User: The target is a DUF1697 domain-containing protein from Paracoccaceae.

Target sequence: MTVWVALLRAVNVSGVNPLPMAGFRTMLADLGLSAAKTYIQTGNAVFRSDLAGPALSAGIADGVLARFGFRPPVFVIDRGAFQATLDANPFPQVEEPTHLHALFMERALPDAGFAFLNALAAEGEAFALRGRVLWLHLPQGFGRSPLAKRVMALPVDITARNLRSVRAIADLAQSLGPG

Starting minibinder: SPFAAMVAAMSPAQLAALEVQLVAAIPSLKRQLRLHRRGLRRPRREHRRRKRRGQADEIDYQETETQFEEEEVRLLGTIDDAKEILALVRAARR

Computed backbone of the complex, before any changes:
């Protein structure tokens, strides 16, 4: 069975989309997603399944809708591809992992779609595109960054995880052992 | 602006329909932003309380704050874009 990472956007971060983690883990088991584990409450799961990525994404989103009343964007990535994202970190010199963010996009956008971002980067901010992942170095955080504001409004679903979380999720996926 | 060419290519009927949609969408997005911001009050109070007691999980809180900021920034950017498009549509219809 392939080991998968699932990232859910914008769960448990306000009063709008509550997702109890115990109920979510029960839902994953009921969907046949073996050995499911979660990392913190922000919608991070690892599990085993022989289903294809698109079927997993749709099945998890539909399951959350049926049980919890909202349908979040769900990003499903196999463990190997998730680890490759971490290994391809373009900012290895950045010492504070909570300042570096991997932005997972639901589909790739052409490089031309990102050219304007150079004008928006504040002092110390940087970005680099790696396939479907846009890496942002945001020493001042998301909330005060015009760069981040522009990126999050792009016409594609995006979810971000800081480098500390990416590492922890990769370790959790590895703990499921050989595929 | 990435929206100017799009608006310039629209027919009068398309412009009228888009104006109606944006006039409705902007207040709805602003309500979503207000609700999102209000939803952070309780988690922030709880984190401050736990921090004073030496019981805060800083890793969990930092990722929660990042996810809140991600969604807030998305709503702000979407509202800004909607307003820019509306201004372009209204200018094109004059």

Expert: None of these binders has been made or tested, so all structures and binding effects are predictions.

User: The first round is Glu71→Met + Thr78→Ile, in the binder's third helix. Glu71 grazes target Ala10, and Thr78 grazes target Ala153. What happens?

Expert: The design is predicted to bind worse, so the starting sequence remains the parent. Its placement on the target is too uncertain to read contacts from or to blame either edit.

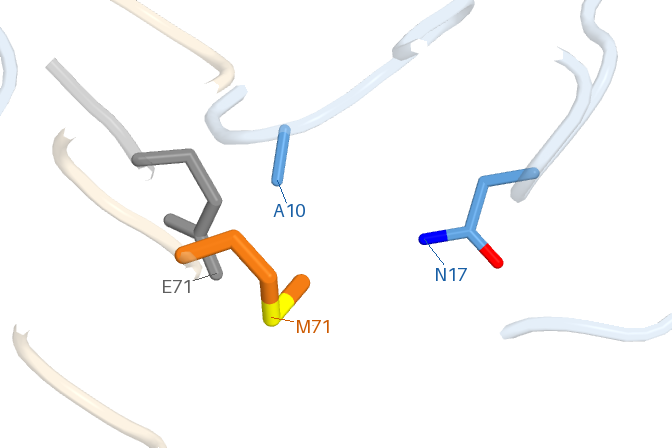
Glu71→Met near target Ala10 and Asn17, with the old side chain gray, the new one orange and target residues blue. Here and below, any dashes link polar atoms that lie close in one sampled model; only those that persist from model to model count as bonds in the text.

User: What about Glu70→Val + Gly77→Ser, in the same helix? Glu70 touches target Met152, Thr159 and Ala160, hydrogen-bonding to Ala160's backbone. Gly77 skims target Lys149 and Ala153.

Expert: Predicted binding is about the same, and the parent stays. Val70 gives up that bond but meets target Phe142, Met152 and Ala160, while Ser77 bonds to target Lys149's backbone. Gains and losses may cancel.

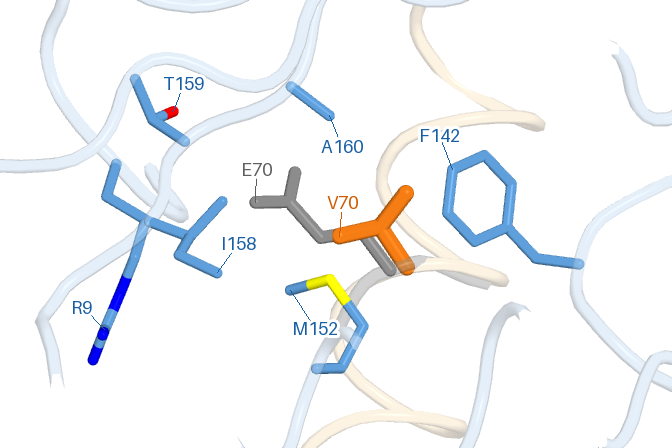
Glu70→Val among target Phe142, Met152, Thr159 and Ala160.

User: Further along, Asp81 forms a salt bridge with target Arg150. How does Asp81→Val fare?

Expert: It is predicted to bind far better and becomes the parent. Val81 rests against target Arg150, and binder Pro2 now meets target Phe116. Exposed salt bridges often contribute little because water competes for both charges, so covering arginine's hydrocarbon stem may be worth more. Binder Glu69 loses its bond to target Phe142's backbone.

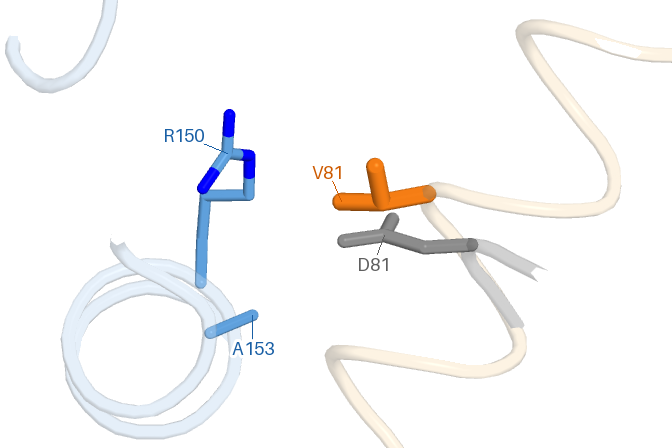
Asp81→Val beside target Arg150 and Ala153.

User: In the binder's second helix, Leu40 brushes target Val13 and Ser14. What does Leu40→Ile do?

Expert: It makes little predicted difference and is set aside. Ile40 sits against target Ser14, but such similar side chains may be interchangeable at this edge.

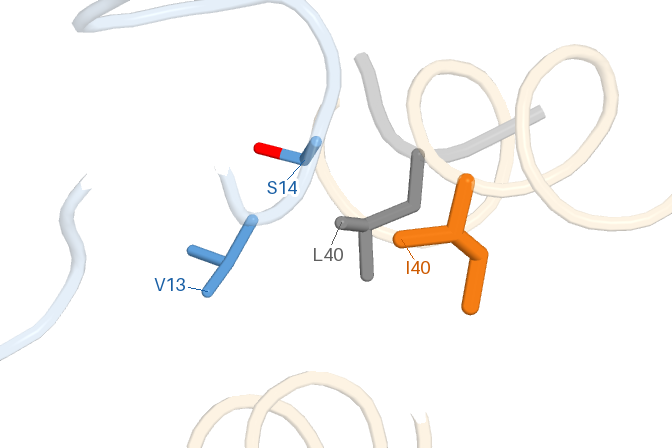
Leu40→Ile near target Val13 and Ser14.

User: Next is Glu69→Phe + Arg74→Gln. Glu69 touches target Gly143 and bonds to its backbone. Arg74 lies against target Met152, near the like charge of target Arg9.

Expert: This pair is predicted to bind worse and is dropped. Gln74 hydrogen-bonds to target Arg9 and Met152's backbone, but Phe69 hardly reaches target Gly143. Losing Glu69's contact may outweigh relieving the repulsion, though neither edit is tried alone.

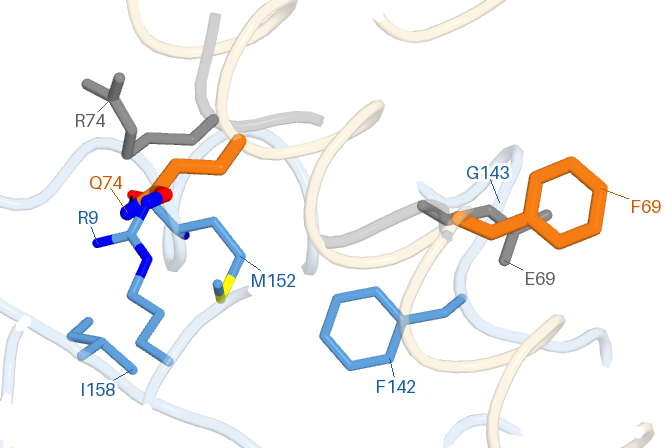
Arg74→Gln and Glu69→Phe with target Arg9, Phe142, Gly143 and Met152.

User: And Pro2→Asp + Glu70→Ile? Pro2, in the first helix, touches target Phe116. In this parent, Glu70 contacts target Arg9, Met152 and Thr159, bonding to Thr159 and to Ala160's backbone.

Expert: The result is predicted to bind better, and both edits carry forward. Asp2 only grazes target Phe116, while Ile70 nestles against target Phe142, Met152 and Ala160. Binder Gln62 gains a hydrogen bond, and Glu63 a salt bridge, to target Arg164. The greasy patch plausibly suits isoleucine, but the smaller valine brought no gain alongside Ser77, and the credit here cannot be split.

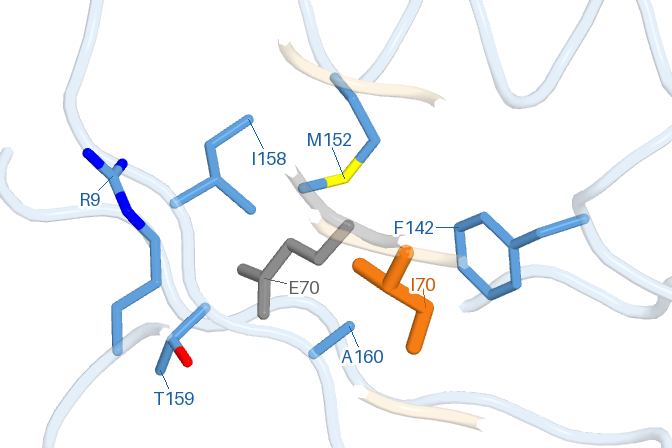
Glu70→Ile among target Phe142, Met152, Thr159 and Ala160.

User: How about Leu35→Arg + Thr66→Asp? Leu35, in the second helix, skims target Val16, and Thr66 has no lasting contact in this parent.

Expert: Binding is predicted to hold level, so neither is kept. Arg35 still only skims target Val16. Asp66 bonds to target His101 and Asn162, perhaps just repaying the cost of shedding its water.

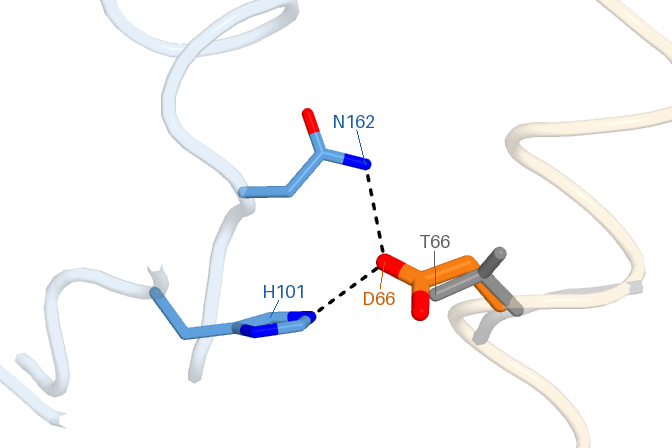
Thr66→Asp beside target His101 and Asn162.

User: What of Gly39→Asp + Phe68→Tyr? Gly39, in the second helix, brushes target Ser14 and Gly15. Phe68, in the third, leans on target Val13 and Ser14.

Expert: The prediction scarcely moves, and the parent stands. Asp39 meets target Gly15, and Tyr68 keeps the ring's contacts. Its added hydroxyl finds no bonding partner on the target, so either ring seems to serve.

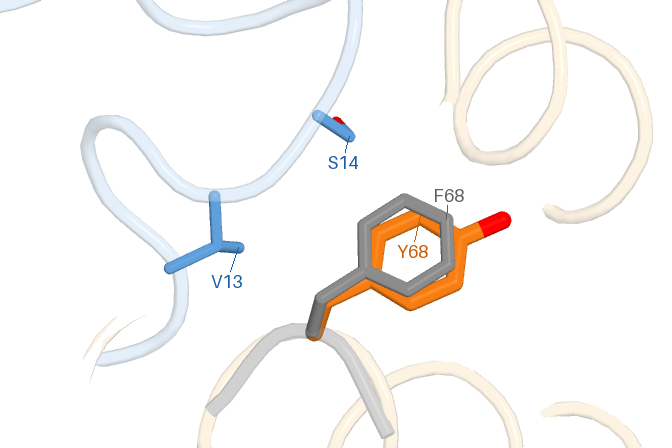
Phe68→Tyr against target Val13 and Ser14.

User: Now take Asp60→Ala + Gln67→Ile, both in the third helix. Asp60 touches target Ile40 and bonds to target Gln41. Gln67 touches target Val13 and Thr42 and bonds to target Ala160's backbone.

Expert: Predicted binding is essentially unchanged, and the pair is left behind. Ala60 retains target Ile40, and Ile67 retains target Val13 and Thr42. The hydrogen bonds vanish, which suggests that nonpolar contact can stand in for them.

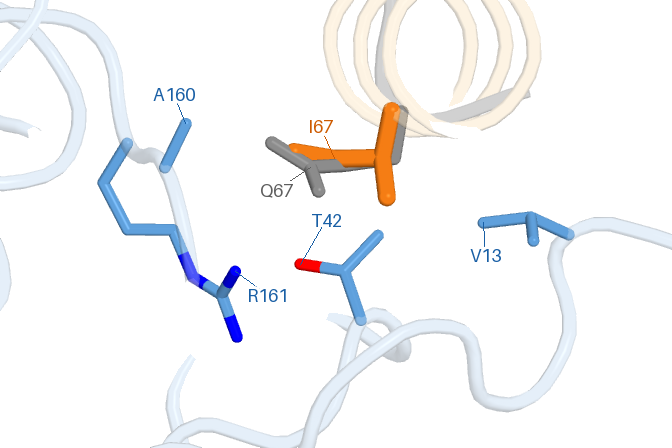
Gln67→Ile among target Val13, Thr42, Ala160 and Arg161.

User: What does Leu35→Arg do alone, given Leu35's faint contact with target Val16?

Expert: No real change is predicted, and leucine stays. Arg35 is just as peripheral, which probably explains why its charge matters so little.

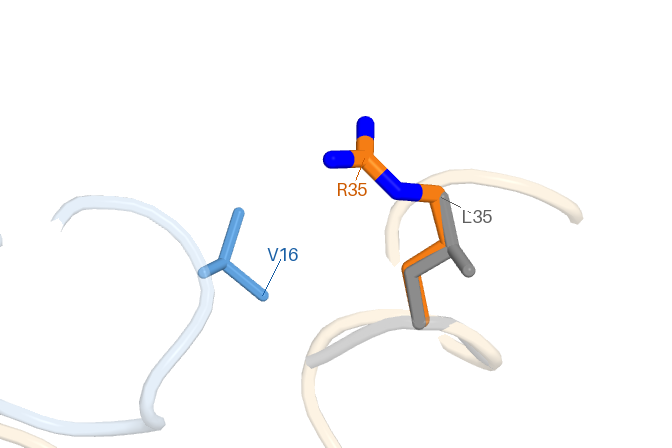
Leu35→Arg near target Val16.

User: Consider Glu63→Asp + Val73→Thr. Glu63 touches target Ile40, bonds to target Asn162 and Ser165, and pairs with target Arg164. Val73 rests on target Phe142 and Lys149.

Expert: The design is predicted to bind about as well and is not adopted. The shorter Asp63 loses target Asn162 and Arg164 but bonds to target Thr42 and Ser165. Thr73, shaped like valine, keeps its neighbors and adds target Ala148. Both edits seem conservative enough to fit.

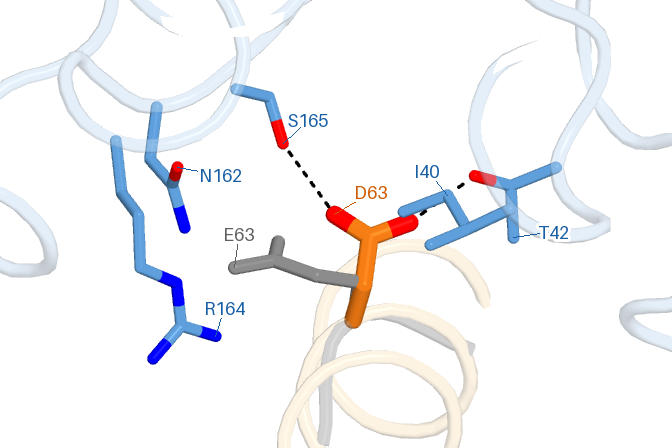
Glu63→Asp among target Ile40, Thr42, Asn162, Arg164 and Ser165.

User: Binder Thr78 lightly touches target Met152 and Ala153. What comes of Thr78→Leu?

Expert: Predicted binding stays level, as does the parent's sequence. Leu78 settles against target Ala153, probably too small a surface to add much.

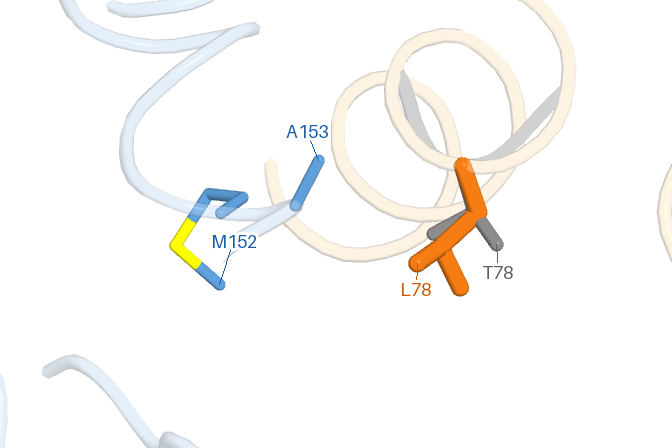
Thr78→Leu near target Met152 and Ala153.

User: And Gly39→Trp + Gln67→Val? Gly39 brushes target Ser14 and Gly15, while Gln67 touches target Val13 and Thr42 and bonds to target Ala160's backbone.

Expert: This design is predicted to bind worse and is discarded. Trp39 spreads over target Val13, Ser14 and Gly15. Val67 keeps the side-chain contacts without the bond, and binder Asp60 loses target Gln41. Ile67 also lacked the backbone bond without a net penalty, so tryptophan's bulk or valine's shorter reach is a likelier cause.

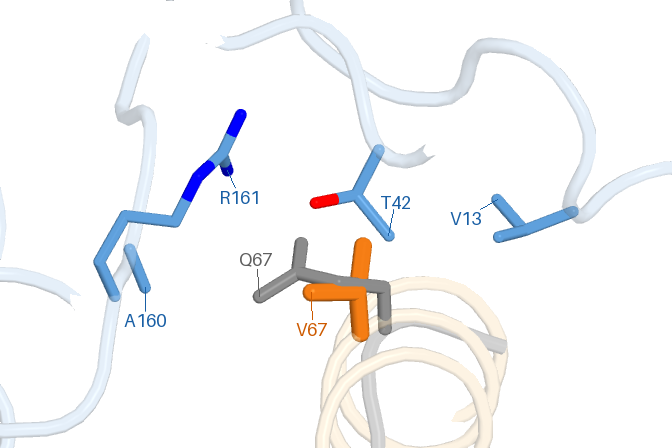
Gln67→Val among target Val13, Thr42, Ala160 and Arg161.

User: Gln21, in the binder's second helix, has no persistent target contact. What about Gln21→Glu?

Expert: It is predicted to be neutral and is not kept. Glu21 also stays clear of the target, so its charge likely has little to act on.

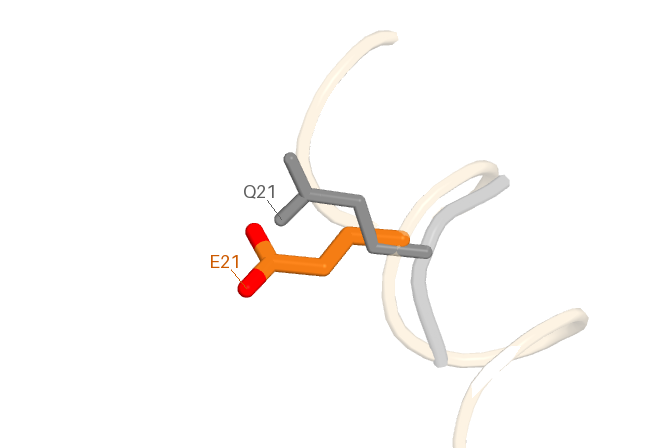
Gln21→Glu, with no target residue close enough to be drawn.

User: How does Gly39→Ala fare, where glycine just reaches target Ser14 and Gly15?

Expert: Binding is expected to be much the same, so glycine remains. Ala39 meets target Ser14 as binder His36 loses it, possibly an even trade.

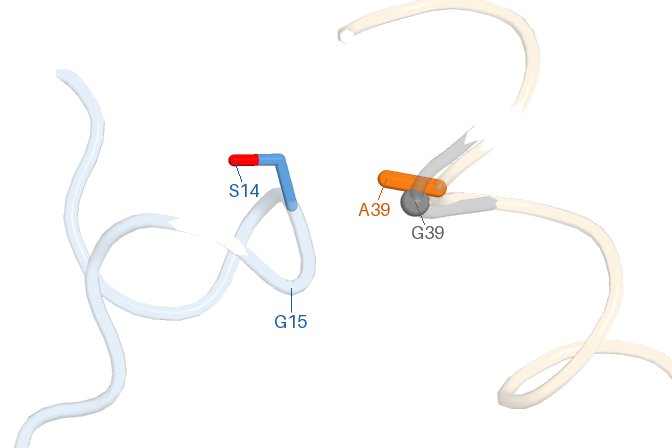
Gly39→Ala beside target Ser14 and Gly15.

User: Binder Asp60 touches target Ile40 and Gln41, bonding to the latter. What does Asp60→Tyr do?

Expert: The parent stays, with no appreciable change predicted. Tyr60 preserves those contacts, including a bond to target Gln41. Together with the alanine variant, this suggests a position that accepts many sizes and needs no charge.

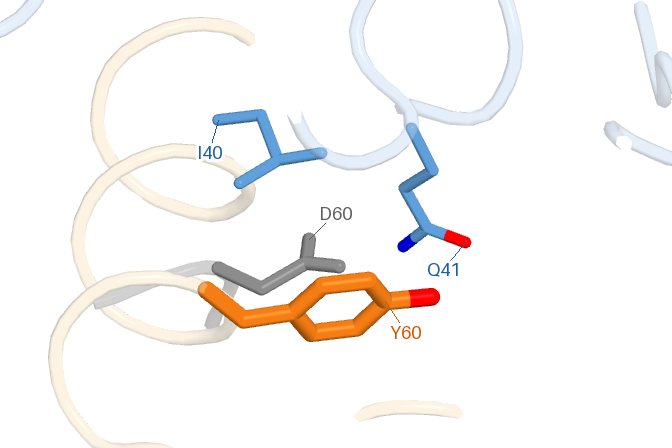
Asp60→Tyr against target Ile40 and Gln41.

User: What about Asp2→Ile + Gln62→Arg? Asp2 grazes target Phe116, and Gln62 hydrogen-bonds to target Arg164.

Expert: These are predicted to leave binding about even, and are not carried forward. Ile2 lies against target Phe116, while Arg62 replaces a bond with a like charge near target Arg164. A nonpolar gain may offset the repulsion, or both may matter little.

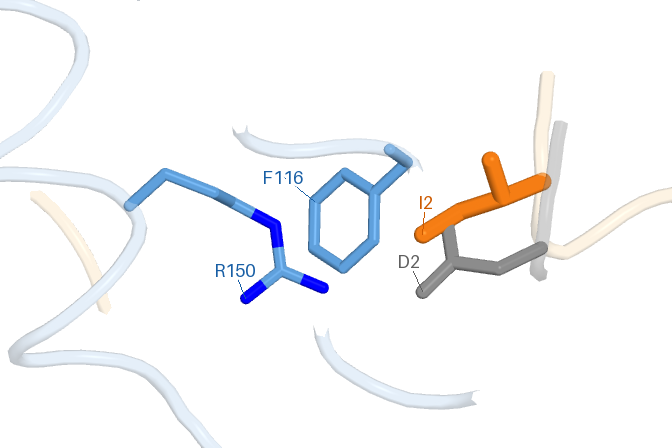
Asp2→Ile near target Phe116 and Arg150.

User: Which design is best overall, and what does this target want?

Expert: The best carries Pro2→Asp + Glu70→Ile + Asp81→Val. It is predicted to bind far better than the start, with a confidently modelled interface.

Final sequence: SDFAAMVAAMSPAQLAALEVQLVAAIPSLKRQLRLHRRGLRRPRREHRRRKRRGQADEIDYQETETQFEIEEVRLLGTIDVAKEILALVRAARR

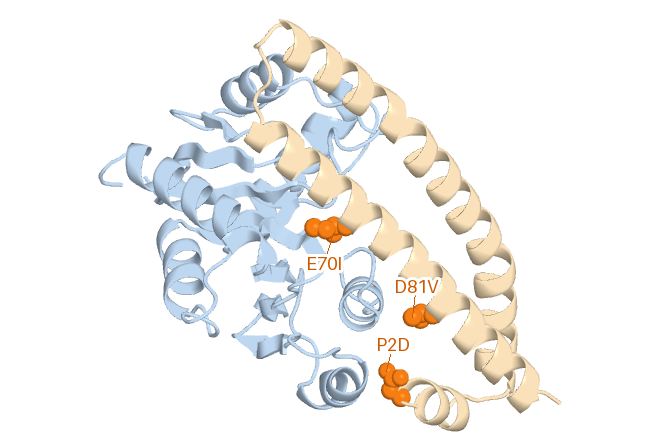
The final complex, with the target pale blue, the binder pale orange and the side chains that differ from the start as orange spheres.

The predictions favor an interface carried by the binder's third helix. The clearest preference is valine over aspartate at binder position 81, against target Arg150. Less certainly, they favor isoleucine at 70, against target Phe142, Met152 and Ala160. Nearby, a compact side chain at 73 covers target Phe142 and Lys149, and binder Asp80 pairs with that lysine.

Earlier in the helix, an acid at 63 bonds to the polar patch around target Ser165. Glutamine or isoleucine at 67 fits against target Val13 and Thr42, and an aromatic ring at 68 against target Val13 and Ser14. Binder positions 21, 35, 40 and 60 tolerate the changes tried.

The combinations to avoid, each predicted to weaken binding as a pair, are binder Met71 with Ile78, Phe69 with Gln74, and Trp39 with Val67. Extra hydrogen bonds or rim contacts alone do not reliably improve predicted binding.